Tuning a minibinder against a metal-sulfur cluster assembly factor

The target is a metal-sulfur cluster assembly factor, with this sequence: MSPSALTKENVEDALTLVFDPEIHVDIVTMGLIYGVEILENKNVKVTMTMTTVACPYAPQLLKDVEEAVKEAGAHEVEIDVVFDPPWKPTPELRAMLGV

The starting binder has 73 residues: SNAERRARIRRLMERVFEAIRQGKDAYGVAEEIIEEIVRELLAIGYSEARVQRFVRNYREFIEAVIKAVAANQ

The two are predicted to dock like this:
């Protein structure tokens, strides 16, 4: 049985099942994913942010991201956590949260 | 495929949201659907610990939505 193709779309789809542990919304809807790059040898780089620089749940969140990307077919996963641009809620998230 | 399983999970989650909007027994519906979601997550290859984290987050989300809907009625 062939696995699903490793694509940016499939990686982003897998990330829709990863929740921010403070807000409990998936990190794609949260707008935390700034980029996904498929690299050689099925390696994947994810560029993402967090809602704060001092998130106490960062290790758990990053582990969930790594596992989701591997389940989408990645061999090794590099996660680049950035805070520029600063995170702000997407219009979609604002609508879901009623703000 | 795992992509297909993830699509099924999203459809299941939409059914929970639908039940909340309709004013049905949202907690009971959610628990039945969570069981199906758990089976799909395990079939994708989620570890038991990761499934429990998913479910904890999802239950918190459901509760927040239920309260928001009730507050706006």
């Amino acid at each position: 049985m062939s696995p699903s193709a490793l694509t940016k779309e499939n990686v982003e789809d897998a990330l829709t099942l990863v929740f921010d542990p403070e807000i409990h919304v998936d990190i794609v809807t949260m707008g935390l994913i700034y980029g996904v790059e498929i690299l050689e040898n099925k390696n994947v780089k994810v560029t993402m942010t967090m809602t704060t620089v001092a998130c106490p749940y960062a290790p758990q969140l990053l582990k969930d991201v790594e596992e989701a990307v591997k389940e989408a077919g990645a061999h090794e996963v590099e996660i680049d956590v950035v805070f520029d641009p600063p995170w702000k809620p997407t219009p979609e998230l604002r609508a879901m949260l009623g703000v | 495929s795992n992509a297909e399983r993830r699509a099924r999970i999203r459809r299941l989650m939409e059914r929970v949201f639908e039940a909340i909007r309709q004013g049905k027994d949202a907690y009971g519906v959610a628990e039945e659907i969570i069981e199906e979601i758990v089976r799909e997550l395990l079939a994708i290859g989620y570890s038991e610990a990761r499934v429990q984290r998913f479910v904890r987050n999802y239950r918190e989300f459901i509760e927040a939505v239920i309260k928001a809907v009730a507050a706006n009625q």

Nobody has measured binding here; every structure and effect comes from computer prediction.

The binder's first helix lays R6 on target A14 and L17, while its R6 and R10 form salt bridges with target D13. On its third helix, R50 and R53 pair with target D64, E67 and E71, F54 and Y58 meet target F19, and N57, E60 and F61 gather around target H24. Each mutant carries replacements in the binder and is compared with the template, the best design so far.

Binder R6 pairs with target D13 and rests on A14 and L17. Would R6->N be worth keeping?

Result: No, predicted binding declines. The mutant finds no dependable placement on the target. Asparagine is short and neutral, so it probably gives up both the salt bridge and the packing.

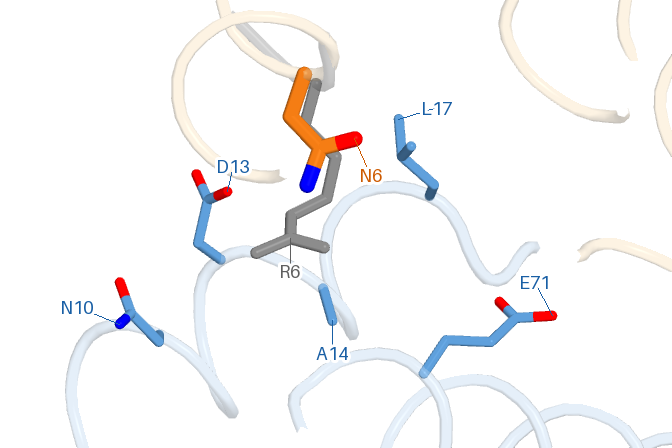
R6->N overlaid on the template's pose near target D13, A14 and L17, with the old side chain gray, the new one orange and target residues blue. In every panel, a dashed line is a polar contact in that particular model; some don't hold up in repeat predictions, and the text doesn't count them.

What is the verdict on R6->Q, at the same contact with target D13, A14 and L17?

Result: Unfavourable, with weaker modelled binding and an uncertain pose. Glutamine reaches further than asparagine but is also uncharged, which suggests that extra length cannot stand in for arginine.

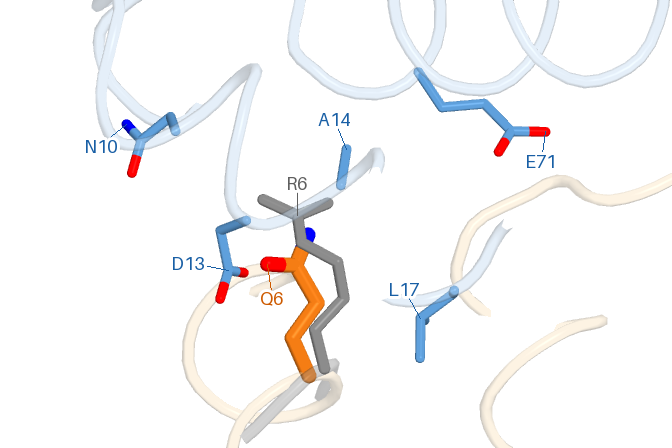
R6->Q overlaid on the template's pose near target D13, A14 and L17.

Binder S1, at the chain's tip, has no steady target contact. Is S1->L better, worse or the same?

Result: Worse, by prediction, and its position on the target is unresolved. The contacts do not explain why.

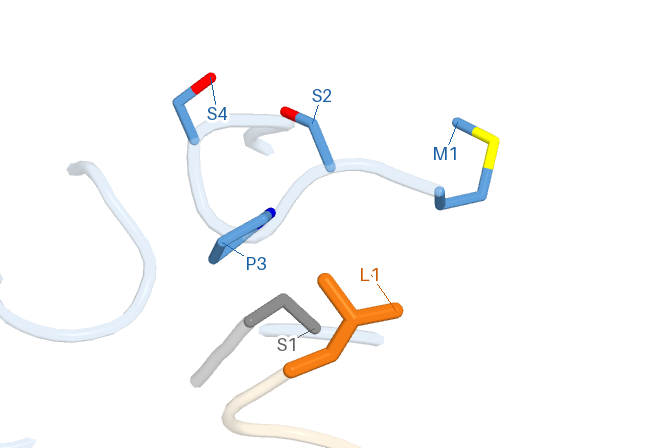
S1->L with target M1, S2, P3 and S4.

Binder R50 bridges to target E67 and E71 and touches A68, while binder R53 bridges to target D64 and touches Q60. Would R50->Q with R53->K be worth adopting?

Result: No, computed binding falls, and no reliable pose emerges. Losing one charge and shortening the other side chain may loosen the hold on this acidic helix, though neither replacement can be blamed alone.

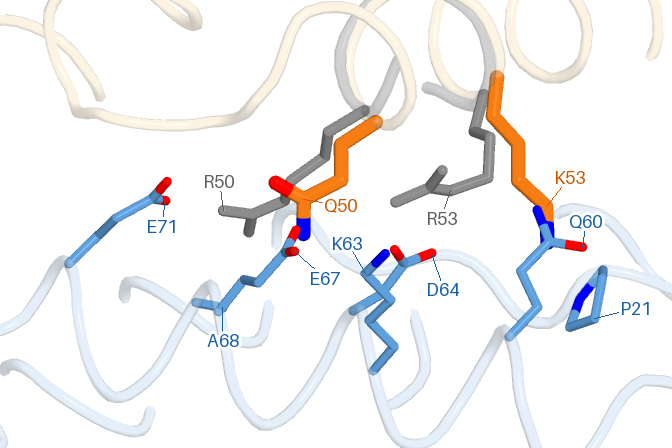
R50->Q and R53->K overlaid on the template's pose near target Q60, D64, E67 and E71.

Binder R6 meets target D13, A14 and L17, and binder E60 lies against target H24. What is the verdict on R6->H with E60->S?

Result: Unfavourable, with weaker predicted binding and no settled arrangement. Mostly neutral histidine would fit the pattern of the other losses at position 6, but the serine may contribute too.

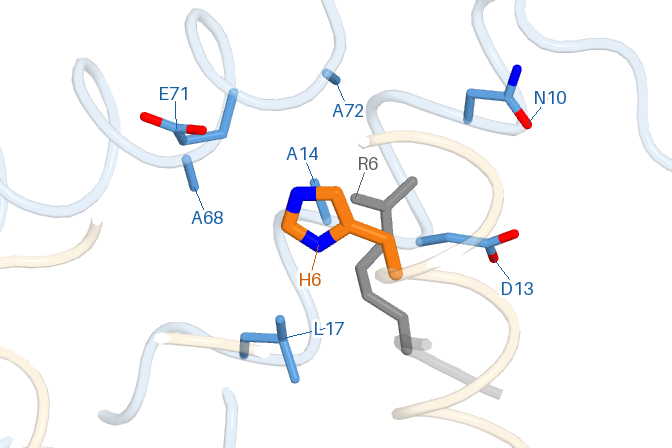
R6->H with target D13, A14 and L17.

Is E60->K, changing only that binder contact with target H24, better, worse or the same?

Result: Better in the prediction, and it becomes the template. Lysine still leans on target H24. Binder F61 gains target F19, while binder R50 leaves target A68. The target's D20 and E22 share a loop with H24, so a positive charge may suit the area better than a negative one, although no new salt bridge appears.

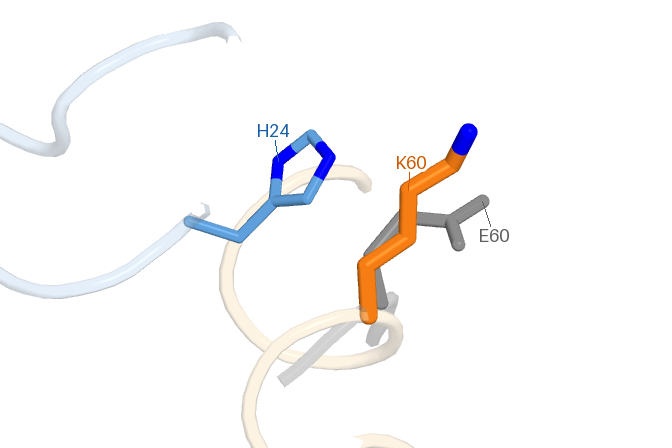
E60->K with target H24.

Would R6->M be worth keeping, in place of the arginine on target D13, A14 and L17?

Result: No, predicted binding drops sharply, and the docking is uncertain. Methionine offers a long, greasy chain but cannot pair with aspartate. Every substitute tried here lacks a firm positive charge, pointing to the salt bridge as the likely need.

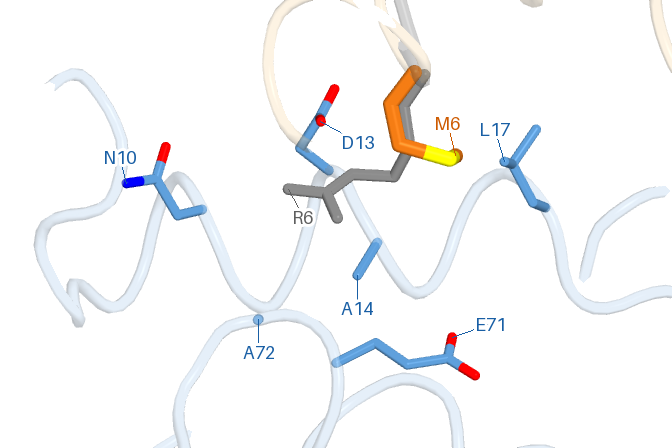
R6->M overlaid on the template's pose near target D13, A14 and L17.

Binder N57 touches target F19 and hydrogen bonds to H24. What is the verdict on N57->S?

Result: Very favourable: modelled binding improves greatly, and this is the new template. Serine keeps both contacts and also nestles against target H24. Binder R6 adds packing on target D13, while binder F61 loses target H24. A smaller polar group plausibly lets the target loop sit closer without sacrificing the hydrogen bond.

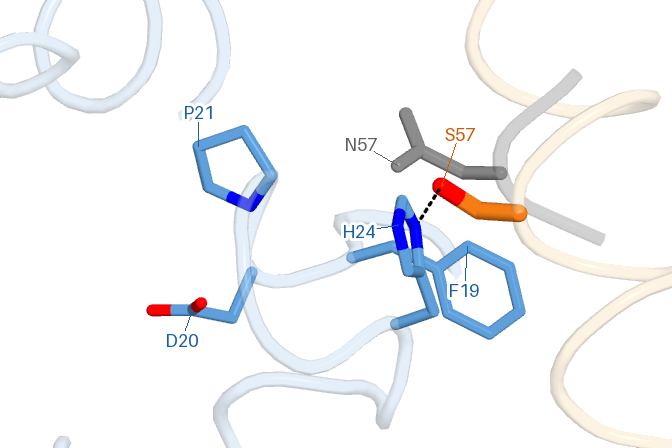
N57->S with target F19, D20, P21 and H24.

Binder F54 covers target L17 and F19, and binder A64 grazes target M96. Is F54->K with A64->K better, worse or the same?

Result: Much worse, as computed, with no trustworthy pose. Putting a charge where an aromatic ring met hydrophobic residues is a likely cause, but this mutant cannot separate the two replacements.

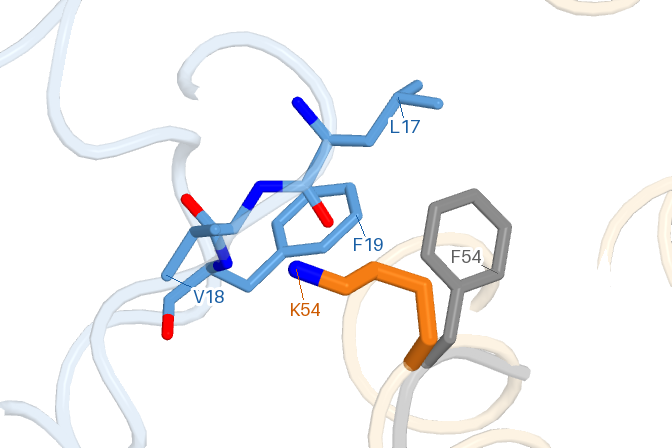
F54->K overlaid on the template's pose near target L17, V18 and F19.

Binder F61 now rests on target F19 and V25. Would F61->M be worth adopting?

Result: Not especially; predicted binding barely changes, so the template keeps phenylalanine. Methionine reaches the same two residues, though binder R6 loses its packing on target D13. This spot seems to accept hydrophobic bulk with or without a ring.

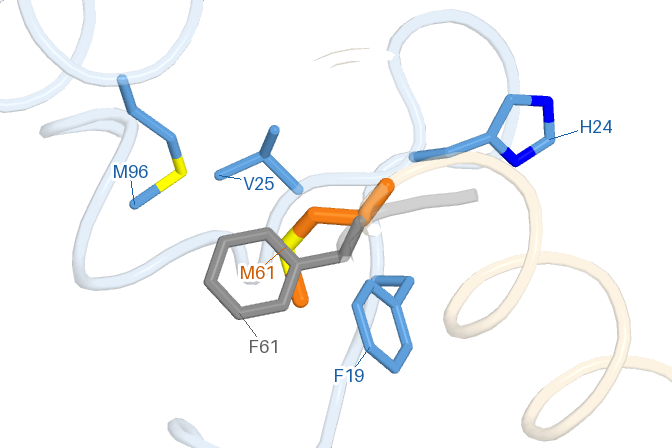
F61->M with target F19, H24, V25 and M96.

Binder R50 pairs with target E67 and E71, and binder K60 touches target H24. What is the verdict on R50->K with K60->H?

Result: Strongly unfavourable, with much weaker expected binding and no clear placement. Lysine lacks arginine's broad hydrogen-bonding head, and histidine largely gives up the charge at position 60. Either or both could be responsible.

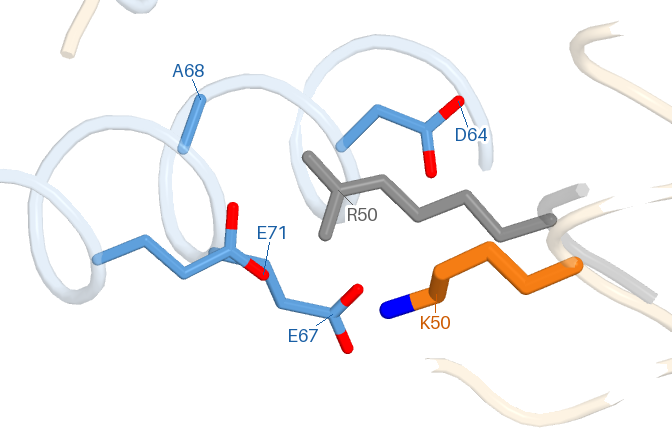
R50->K overlaid on the template's pose near target D64, E67, A68 and E71.

Binder V65 only brushes target M96. Is V65->L better, worse or the same?

Result: Far worse in the model, which cannot place the binder with confidence. So faint a contact does not explain the loss; the larger leucine might disturb the binder's own packing.

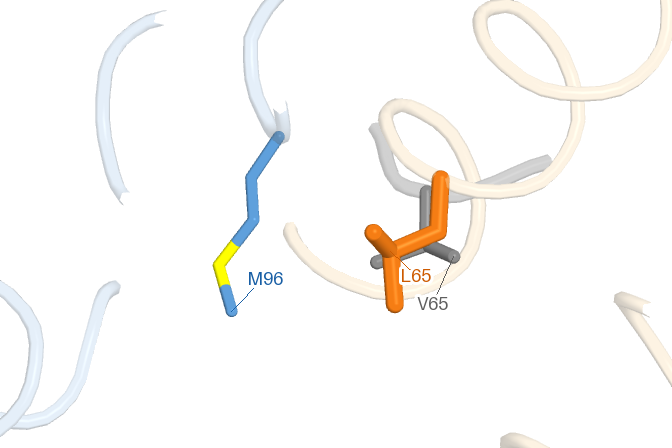
V65->L with target M96.

Would F54->K alone be worth keeping, in place of the ring on target L17 and F19?

Result: No, predicted binding falls steeply, leaving no credible pose. This replacement is sufficient for a large loss, probably because it strips away hydrophobic packing and puts a charge against a greasy patch.

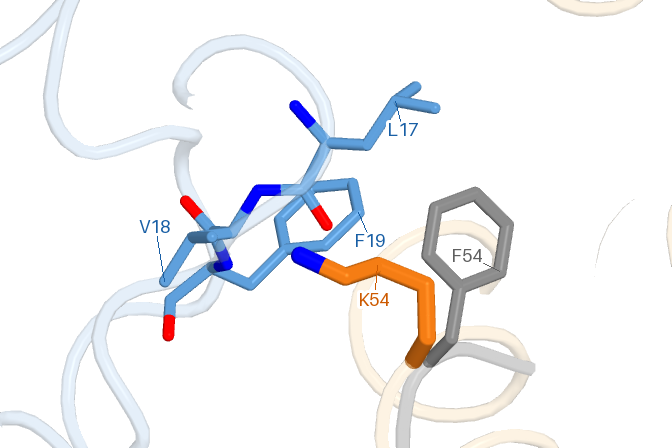
F54->K overlaid on the template's pose near target L17, V18 and F19.

Binder I44 touches target E71, and binder F54 sits on target L17 and F19. What is the verdict on I44->M with F54->K?

Result: Very unfavourable, with far weaker computed binding and an undetermined pose. The lysine could account for this by itself, so little is learned about the methionine.

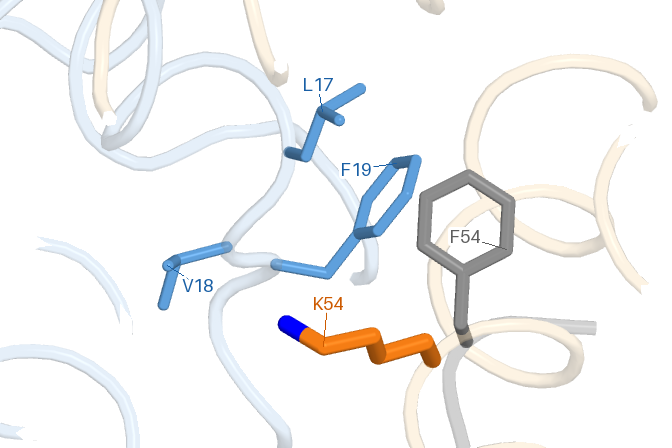
F54->K, from the mutant with I44->M, overlaid on the template's pose near target L17 and F19.

Binder M13 makes no lasting target contact, while binder F54 meets target L17 and F19. Is M13->R with F54->K better, worse or the same?

Result: Much worse, by prediction, again without a dependable complex. Any effect of the arginine is probably masked by the loss of the phenylalanine.

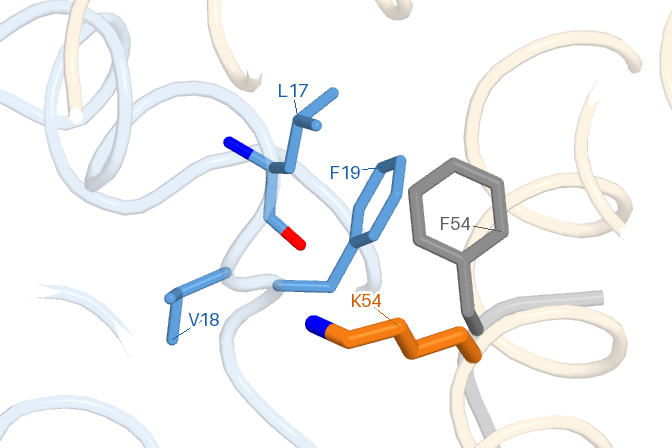
F54->K, from the mutant with M13->R, overlaid on the template's pose near target L17 and F19.

Binder M13 has no steady partner on the target, and binder A64 skims target M96. Would M13->R with A64->K be worth adopting?

Result: Yes, predicted binding improves, and both enter the template. Binder R13 lightly touches target T16, L17 and F19, and binder K64 brushes target I23, H24, M96 and L97. Binder R50 trades its bridges to target E67 and E71 for one to D64 and a hydrogen bond to the L17 backbone. Added positive charge near an acidic target may help, as may that rearrangement, but the credit belongs to the pair. Both appeared earlier beside F54->K, showing how one damaging replacement can obscure its companions.

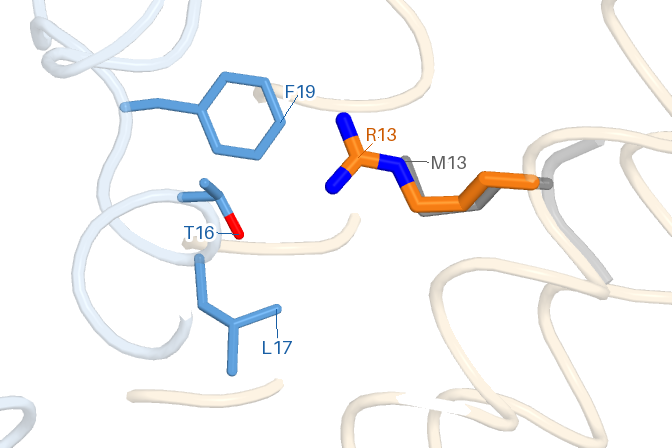
M13->R with target T16, L17 and F19.

Binder R13 just reaches target T16, L17 and F19. What is the verdict on R13->Y?

Result: Strongly unfavourable: modelled binding is far weaker and the pose unreliable. The light contacts offer little explanation. A rigid ring may fit poorly where flexible methionine and arginine are accommodated.

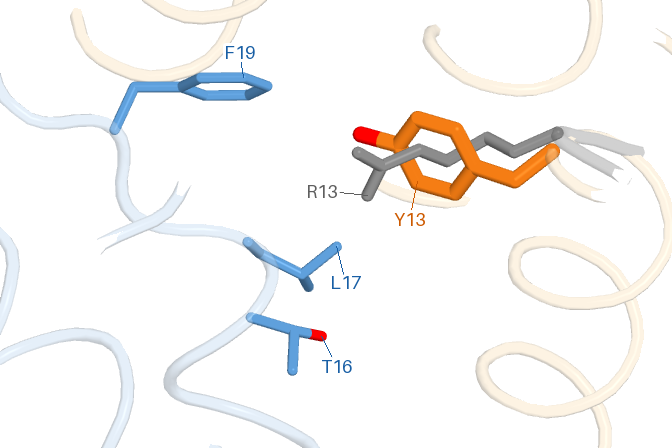
R13->Y overlaid on the template's pose near target T16, L17 and F19.

Binder Y46 lies against target E67 and E71, and binder F54 against target L17 and F19. Is Y46->K with F54->K better, worse or the same?

Result: Far worse in the prediction, with no convincing placement. Lysine might seem suited to two glutamates, but F54->K is damaging enough to leave that idea unanswered.

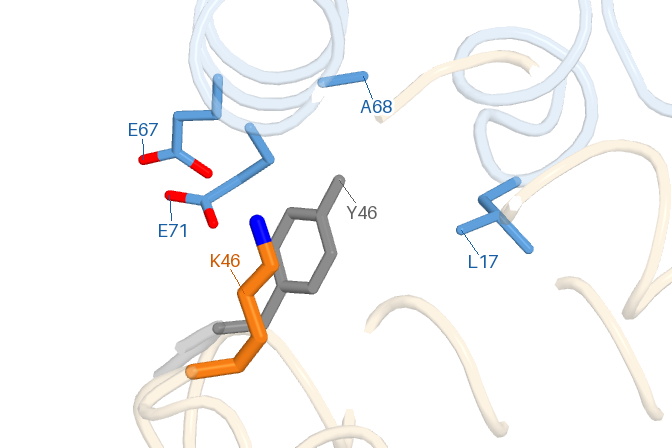
Y46->K overlaid on the template's pose near target L17, E67, A68 and E71.

The best design carries M13->R, N57->S, E60->K and A64->K. It is predicted to bind far better than the start, with a confidently modelled interface, and its sequence is: SNAERRARIRRLRERVFEAIRQGKDAYGVAEEIIEEIVRELLAIGYSEARVQRFVRSYRKFIEKVIKAVAANQ

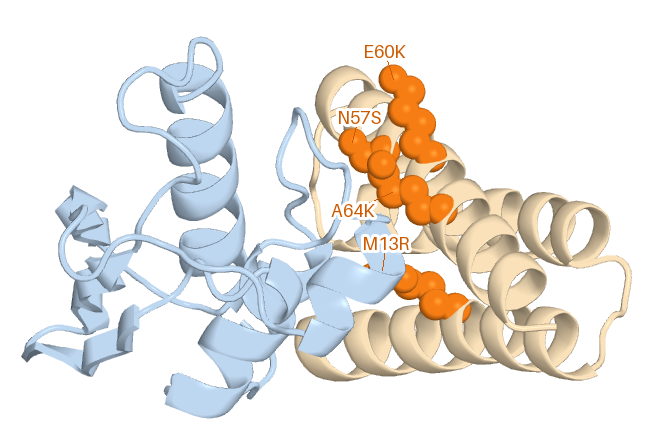
The final complex, with the target pale blue, the binder pale orange and side chains that differ from the start as orange spheres.

The predictions favour a hydrophobic centre bordered by positive charge. Target L17 and F19 call for phenylalanine at binder position 54, supported by binder L41 and Y58. At binder position 61, either phenylalanine or methionine covers target F19 and V25. Beside target H24, the preference is for small, hydrogen-bonding serine at binder position 57 and lysine over glutamate at 60.

The target's acidic residues favour arginine at binder position 6, which joins binder R10 in pairing with target D13. Binder R50 and R53 both end up bridging to target D64, though they were only replaced in combinations. Binder R13 and K64 are favoured as a pair. The predictions argue against lysine at binder position 54, neutral side chains at 6, tyrosine at 13, and leucine at 1 or 65, where having little target contact does not make a position free to change.